Side-chain replacements in a nanobody against the toxin RelE

Target, the bacterial addiction module toxin RelE: MLEIKVEKSFQKDIQRDKKSGKYKDEEFDELKSIIQKLQNNEEIDKKYKRHPLKGTMLELESIHIKNDWLLIFAIEGTFLTLIMLGKHTQVYKKYK

Starting binder, a 112-residue nanobody (VHH): EVQLVESGGGLVQAGGSLRLSCVASGITLKDEAMAWYRQPPGNERDWVATIIIFFTSYADSVKGRFTVSRDNAKNTLYLQMNSLEPEDTATYYCWDLINRIWGQGTLVTVSS

The two are predicted to dock like this:
């Protein structure tokens, strides 16, 4: 079972999205379920479009919780690092 | 200055319960990513549990027996430990994942 790490950016992103009122409790439950599956090295349903992000520095991965709501994370050793959460524009703006 | 102070440790018989507290100052614990770790005598620190805004996650060895909660009014993180076993004997630490600050620890001894 992977140990969770959280970057400050992810904490700010989740606070923003909880406050926005754009996402229902069920959608946060879905996000929770995805994170738990990642922790347990369980298969992620293909509908979530898990794929690597090509970048210069990190082996980051993306999962679409919804069509325009993405979790950015990394798995390194025994750690699952939660990095960013948001719409494509919000995530890729920070990532660049 | 950010400080974390754990309390509530002590001697308890196997099968018993304890509630640990971690009082924070210099930060607001609401929404802060926090964790509990424990260090058994002569061993490395082991992850116990993590709490973030929308959920908690537990190590397999404590799942179903330990519960993390927080009281925002008291700026305090709790670890409720039930059905304690001798293997739970350790110094327990709270950890702020964002500021990377450890508390000083509180000793829990579980006798058989």
């Amino acid at each position: 079972m992977l140990e969770i790490k959280v970057e400050k950016s992810f904490q700010k992103d989740i606070q923003r999205d909880k406050k926005s009122g754009k996402y229902k409790d069920e959608e946060f439950d879905e996000l929770k379920s995805i994170i738990q599956k990642l922790q347990n090295n369980e298969e992620i349903d293909k509908k979530y479009k898990r794929h690597p992000l090509k970048g210069t520095m990190l082996e980051l991965e993306s999962i679409h919780i919804k069509n325009d709501w993405l979790l950015i994370f990394a798995i390194e050793g025994t750690f699952l690092t939660l990095i960013m959460l948001g719409k494509h524009t919000q995530v890729y703006k920070k990532y660049k | 200055e950010v400080q974390l102070v754990e309390s509530g440790g002590g001697l308890v018989q196997a099968g018993g319960s304890l509630r640990l507290s971690c009082v924070a100052s210099g930060i607001t614990l609401k929404d802060e990513a926090m964790a509990w770790y424990r260090q058994p005598p002569g061993n490395e620190r082991d992850w116990v549990a993590t709490i973030i805004i929308f959920f908690t996650s537990y190590a397999d060895s404590v799942k179903g027996r330990f519960t993390v909660s927080r009281d925002n009014a008291k700026n305090t993180l709790y670890l409720q430990m039930n059905s304690l076993e001798p293997e739970d004997t350790a110094t327990y630490y709270c950890w702020d994942l964002i500021n990377r600050i450890w508390g000083q620890g509180t000793l829990v001894t579980v006798s058989s």

The site on RelE combined an N-terminal strand, including Glu3 to Val6, with helical surfaces from Lys8 to Lys18 and Phe28 to Gln39. The binder's CDR2 residues Ile53, Phe54 and Phe55 covered a largely hydrophobic patch, while CDR1 and CDR3 lay around target Val6 and Gln11. Framework residues Tyr37 and Trp47 met target Glu3. Numbering is sequential along each chain and follows no antibody scheme.

Nothing was assayed; all structures and effects on binding were model predictions. Each design was made from the best one so far, called the template.

1. With D31A+L97T, the modelled complex seemed more loosely bound. Ala31 still rested against target Gln15, as Asp31 had, but Thr97 reached only target Val6, whereas the longer leucine had also reached Lys5. Binder Ile53 lost contact with target Gln15 and Lys18. Thinner packing may explain the result, though neither replacement was isolated. The starting binder remained the template.

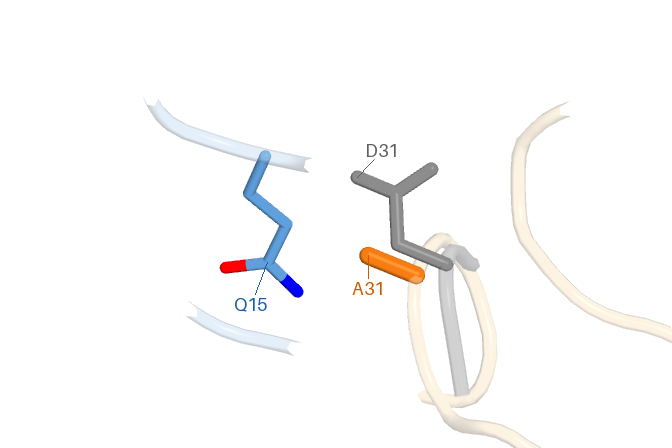
D31A beside target Gln15, with the old side chain in gray, the new one in orange and the target residue in blue. Each close-up shows one of several predicted models, with close polar atoms joined by dashes; the text follows the consensus of the predictions, so the two can differ.

2. As a variant of the template, I52T+F55Q was predicted to be a far weaker binder. Phe55 had lain against target Ile4, Lys32 and Ile35, and Ile52 had grazed target Val6, Phe10 and Leu82. The variant could not be placed reliably, so its contacts were unknown. Making both side chains polar probably suited this greasy surface poorly, and neither change was kept.

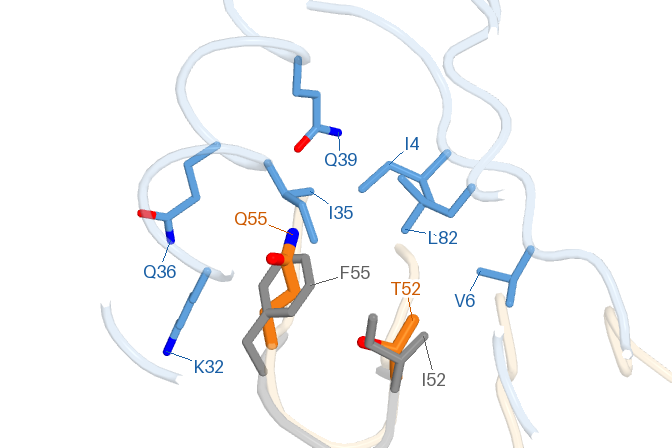
I52T+F55Q with target Ile4, Val6, Lys32, Ile35 and Leu82.

3. With F55H+S57R in the binder, affinity was expected to fall sharply. Again no dependable binding arrangement emerged. Histidine offered a smaller, more polar ring where Phe55 had met target Ile4 and Ile35, and arginine put a long, charged chain where Ser57 had hydrogen-bonded to target Gln39. Either could have been responsible. The template stood.

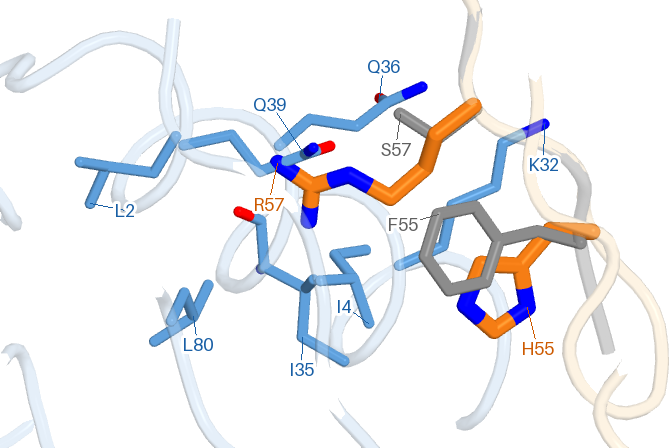
F55H+S57R laid onto the template's pose, with target Ile4, Lys32, Ile35, Gln36 and Gln39.

4. For predicted binding, F55M+L97N was beneficial. Met55 preserved the phenylalanine's contacts with target Ile4, Lys32 and Ile35, suggesting that a flexible nonpolar chain could stand in for the ring. Asn97 exchanged leucine's packing against target Lys5 and Val6 for a hydrogen bond to the Val6 backbone. An amide is a natural partner for exposed strand backbone, but the gain could not be assigned to one replacement. This design became the template.

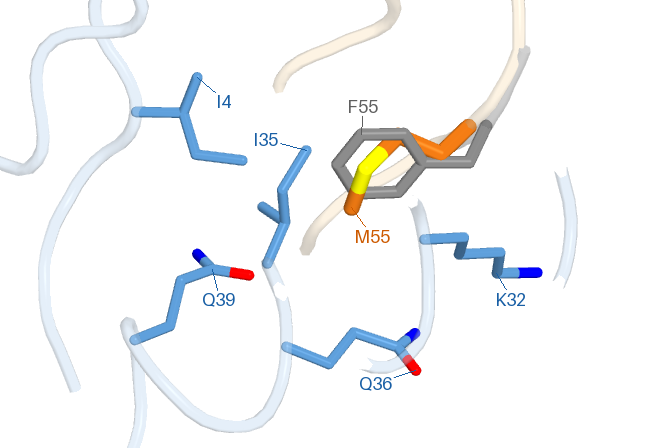
F55M with target Ile4, Lys32, Ile35, Gln36 and Gln39.

5. With A33G, the computed complex seemed more loosely bound. Gly33 retained the backbone hydrogen bond to target Gln11 but lacked the methyl group that had touched target Val6. Binder Ile52 gained contact with that valine, apparently without making up the loss. Glycine's extra flexibility may also have carried a cost, and Ala33 was retained.

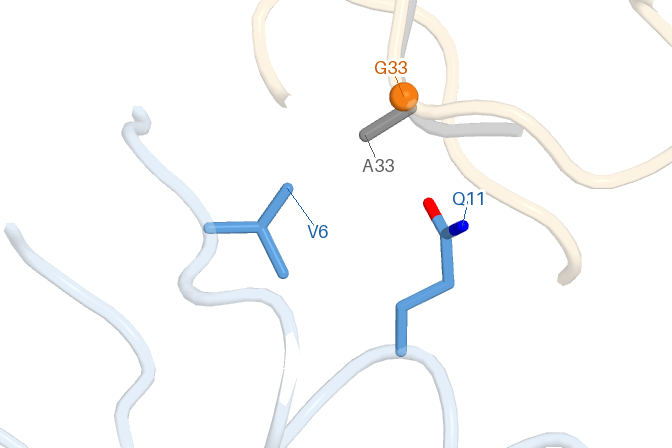
A33G with target Val6 and Gln11.

6. The K30E variant was predicted to be about as effective a binder as the template. Neither lysine nor glutamate at this CDR1 position made a lasting contact with RelE, which probably explains why reversing the charge mattered so little. The replacement was not carried forward.

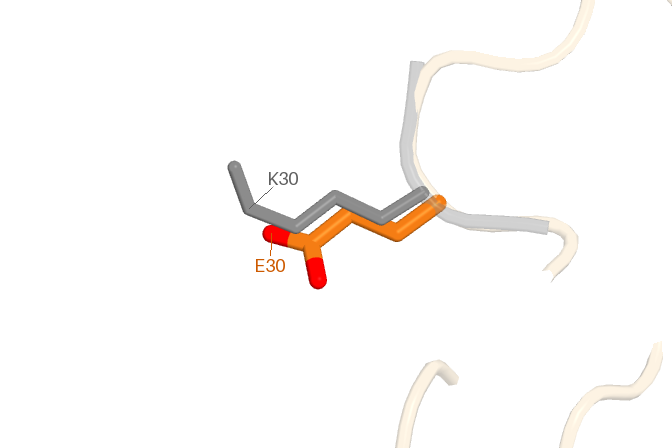
K30E, with no target residue near enough to be drawn.

7. With I52L in the binder, affinity was expected to rise. Ile52 had only brushed target Val6 and Leu82, whereas Leu52 settled against Val6. Moving the branch point away from the backbone plausibly let the same hydrophobic volume fit better. Nearby, binder Asp31 gained a backbone hydrogen bond to target Gln11 as Glu32 lost its bond to that residue, and Ile53 lost contact with target Gln15. Leu52 entered the template.

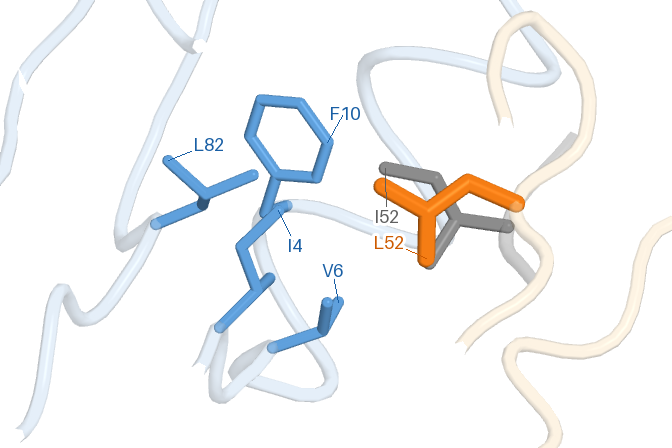
I52L with target Ile4, Val6, Phe10 and Leu82.

8. For modelled binding, L29I+M55Q was very harmful. Binder position 29 had no persistent target contact in either form. Gln55 stayed against target Lys32 but lost Ile4 and Ile35, and binder Leu52 left target Val6, although Trp47 gained target Met1. Glutamine is close to methionine in size, so its polarity was the likelier cause, though an effect of Ile29 on loop shape could not be excluded. Both were dropped.

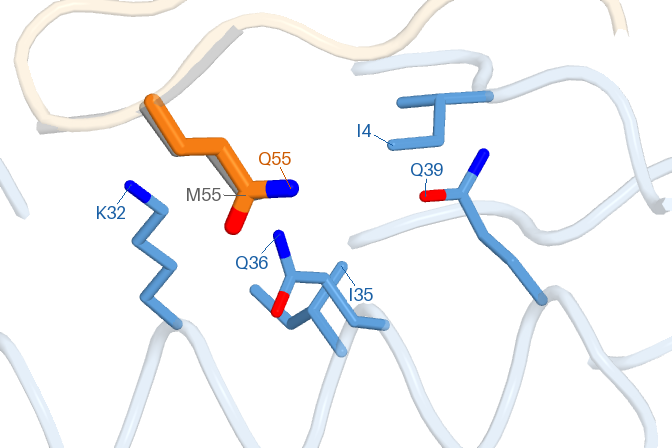
M55Q with target Ile4, Lys32, Ile35, Gln36 and Gln39.

9. With M55K, the predicted complex seemed far more loosely bound. No trustworthy pose was obtained, but this single replacement isolated position 55. In methionine's place, lysine would bring a positive charge against target Ile4 and Ile35 and close to target Lys32. Burial and repulsion of that charge were both plausible penalties. Met55 stayed.

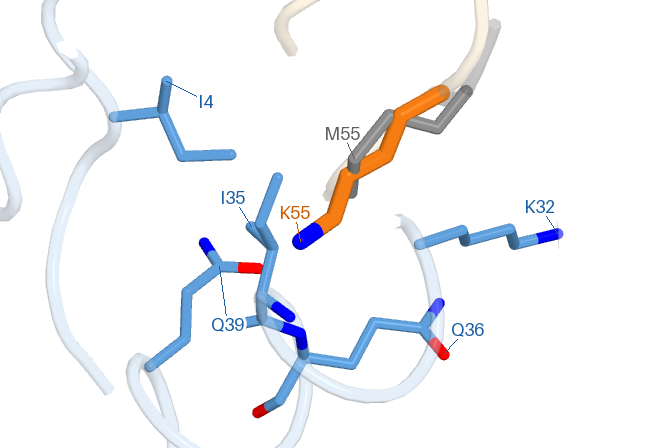
M55K laid onto the template's pose, with target Ile4, Lys32, Ile35, Gln36 and Gln39.

10. As a variant of the template, F54N was computed to be a much weaker binder. Phe54 had nestled between the target's helices, among Phe10, Ile14, Leu31, Lys32 and Ile35; the small, polar Asn54 merely skimmed Lys32. Binder Met55 also lost target Ile4. Contacts gained elsewhere, including Leu52 with target Phe10, apparently could not substitute for a filled hydrophobic pocket. The template kept Phe54.

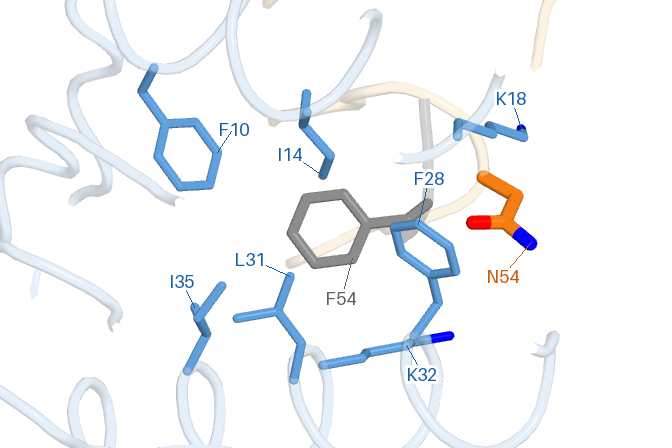
F54N with target Phe10, Ile14, Phe28, Leu31, Lys32 and Ile35.

11. With D31K+A33H in the binder, affinity was expected to fall steeply. Lys31 kept the backbone hydrogen bond to target Gln11 but lost contact with Gln15 and brought its charge near target Lys19. His33 pressed against target Val6 and Gln11 without alanine's backbone hydrogen bond, and binder Leu52 shifted from target Val6 to Ile4. Repulsion and crowding may both have contributed. Neither replacement was adopted.

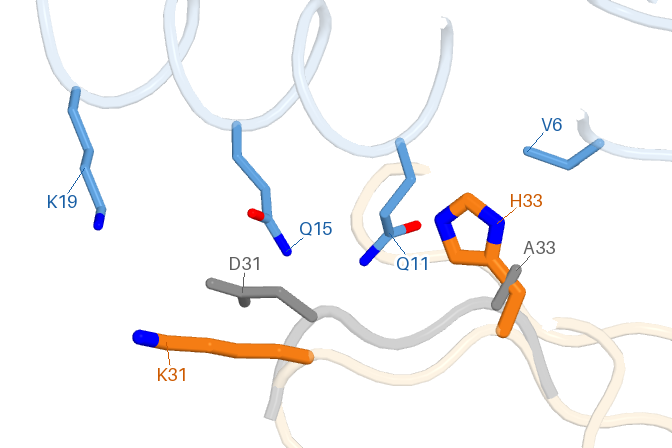
D31K+A33H with target Val6, Gln11, Gln15 and Lys19.

12. For predicted binding, L52M+I98S was essentially inconsequential. Met52 reached target Ile4 and Leu82 as well as Val6. Ser98 gave up isoleucine's packing against target Val6, Lys8 and Gln11, making instead a backbone hydrogen bond to Lys8 and a hydrogen bond to Gln11. Among other shifts, binder Asp31 formed a salt bridge with target Lys19, and Met55 lost target Ile4. Gains and losses may have cancelled, and the template was unchanged.

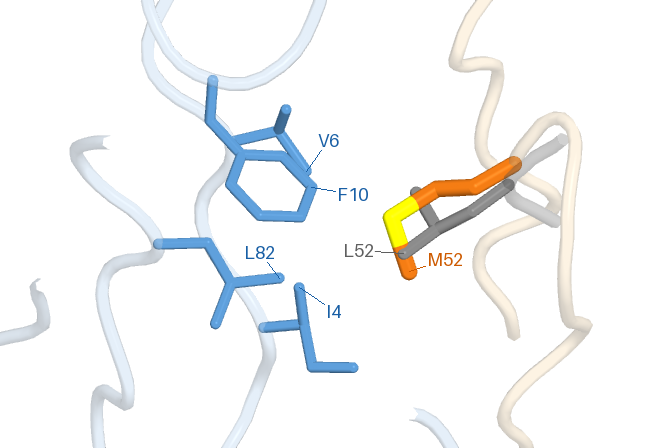
L52M with target Ile4, Val6, Phe10 and Leu82.

13. With I98V+N99R, the modelled complex seemed more tightly bound. The shorter Val98 kept target Lys8 and Gln11 but released Val6, while position 99 had no stable target contact before or after. Binder Asn97 now lay against Val6 and added a hydrogen bond to the backbone of target Ile4, although Tyr37, Leu52 and Met55 each lost some packing. CDR3 may have seated better along the strand, but neither replacement could be credited alone. Both joined the template.

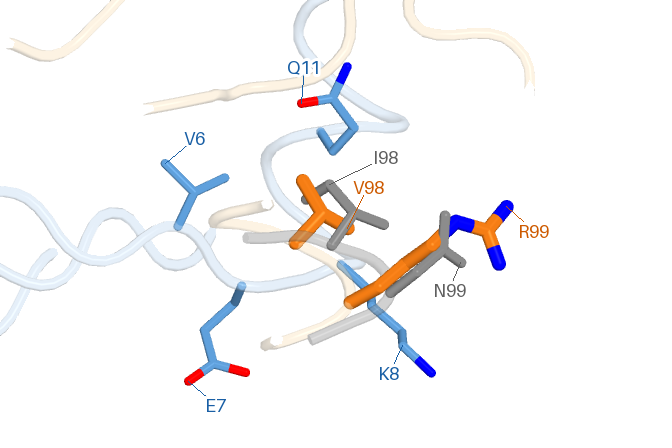
I98V+N99R with target Val6, Glu7, Lys8 and Gln11.

14. The E32H+V98N variant was predicted to be a far weaker binder than the template. His32, like the glutamate, hardly reached target Gln11. Asn98 kept contact with Gln11 but lost target Lys8. The hydrogen bonds from binder Ala33 to target Gln11 and from Asn97 to the target Ile4 backbone also disappeared. Disturbance of these bonds may have outweighed the packing recovered by Leu52 and Met55. The design was set aside.

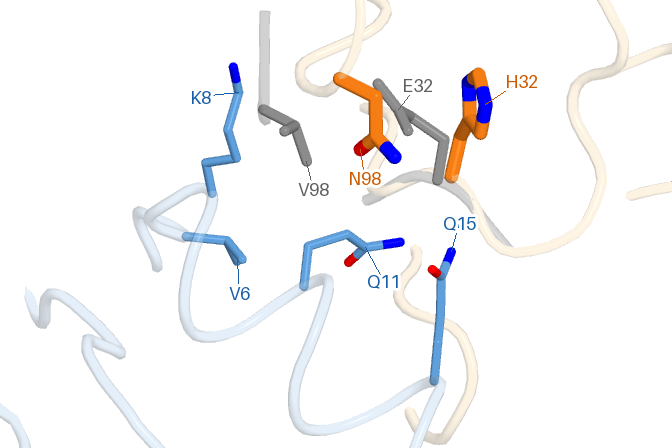
E32H+V98N with target Val6, Lys8, Gln11 and Gln15.

15. With F54E+Y58F in the binder, affinity was expected to drop greatly. Glu54 formed a salt bridge with target Lys32 but surrendered the ring's contacts with target Phe10, Ile14, Phe28, Leu31 and Ile35. Binder position 58 only grazed target Met1 with either side chain. Together with F54N, this pointed to the vacated pocket as the main cost, one that a salt bridge did not repay. The template stood.

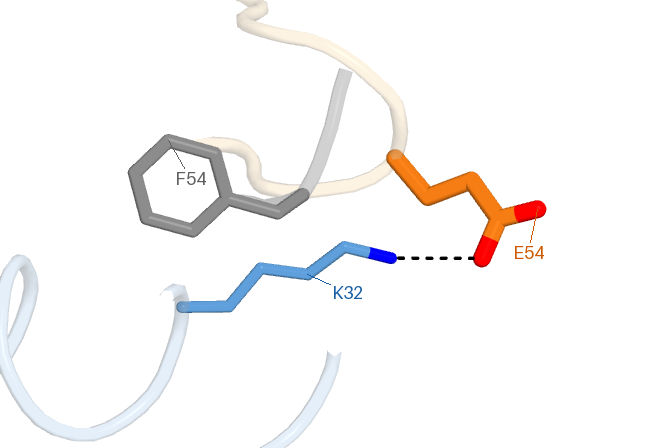
F54E with target Lys32, the old binder laid onto the new pose.

16. For computed binding, D31N+R100L was harmful. Asn31 held the backbone hydrogen bond to target Gln11 but lost Gln15. Binder Arg100, despite lying near the like-charged target Lys5, had made a salt bridge with target Glu7 and a hydrogen bond to the Val6 backbone; Leu100 made no lasting contact. Asn97 also lost its bond to target Ile4. These polar losses offered a likely explanation, though the replacements were not separated. Neither was kept.

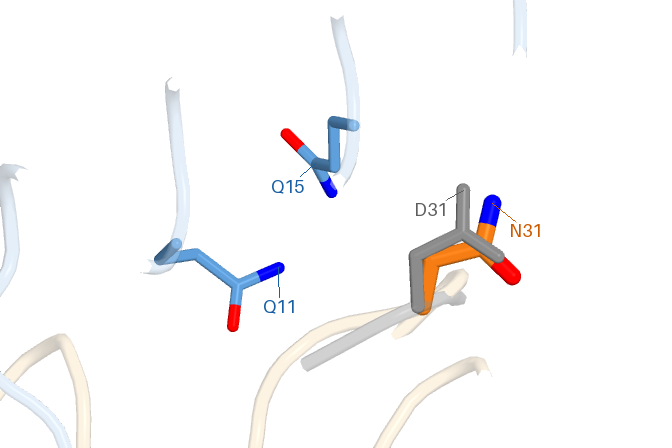
D31N with target Gln11 and Gln15.

17. With S57Y+Y58N, the predicted complex seemed much more loosely bound. Tyr57 traded serine's hydrogen bond to target Gln39 for contacts with target Ile4, Lys32, Ile35 and Gln36, while Asn58 remained peripheral, near target Met1 and Gln39. Meanwhile binder Phe54 lost target Phe10, Ile14 and Leu31. The bulky tyrosine may have won its contacts by levering Phe54 out of its pocket, although Asn58 could have contributed. The template was retained.

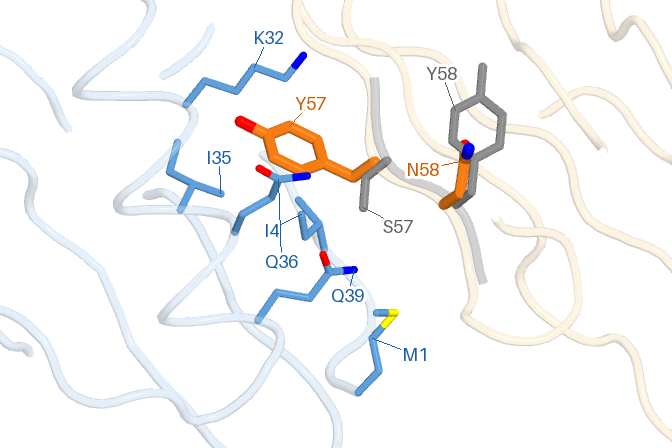
S57Y+Y58N with target Met1, Ile4, Lys32, Ile35, Gln36 and Gln39.

The best design overall was design 13, carrying I52L+F55M+L97N+I98V+N99R relative to the start. It was predicted to bind far better than the starting nanobody, and its interface was modelled with confidence.

Final sequence: EVQLVESGGGLVQAGGSLRLSCVASGITLKDEAMAWYRQPPGNERDWVATILIFMTSYADSVKGRFTVSRDNAKNTLYLQMNSLEPEDTATYYCWDNVRRIWGQGTLVTVSS

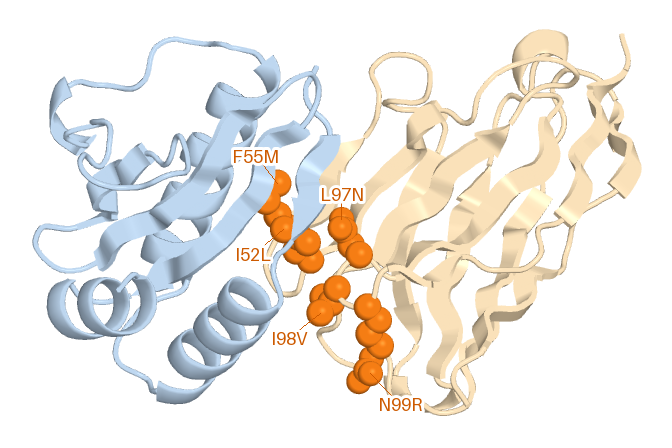
The whole final complex, with RelE in pale blue, the binder in pale orange and the side chains that differ from the start as orange spheres.

Against RelE, the predictions favored a hydrophobic CDR2 above all. Binder Phe54 filled the pocket between the target's helices, a nonpolar residue at 55 covered target Ile35 and the side of Lys32, and leucine did better than isoleucine at 52. Every design with a polar or charged replacement at 54 or 55 fared far worse. Beside this core, the small Ser57 hydrogen-bonded to target Gln39, and both designs that enlarged it did badly, each with a second replacement.

Around the target's strand and first helix, the predictions favored compact side chains and hydrogen bonds involving the backbone. Binder Ala33 fitted against target Val6 and Gln11, Asn97 bonded to the strand, Val98 met target Lys8 and Gln11, and Arg100 paired with target Glu7. Keeping Asp31 was also favored, although the evidence there and in CDR3 came from paired replacements. The changes to avoid were polarity in the hydrophobic core, glycine at 33, and probably bulk at 33 or 57 or positive charge at 31, near target Lys19.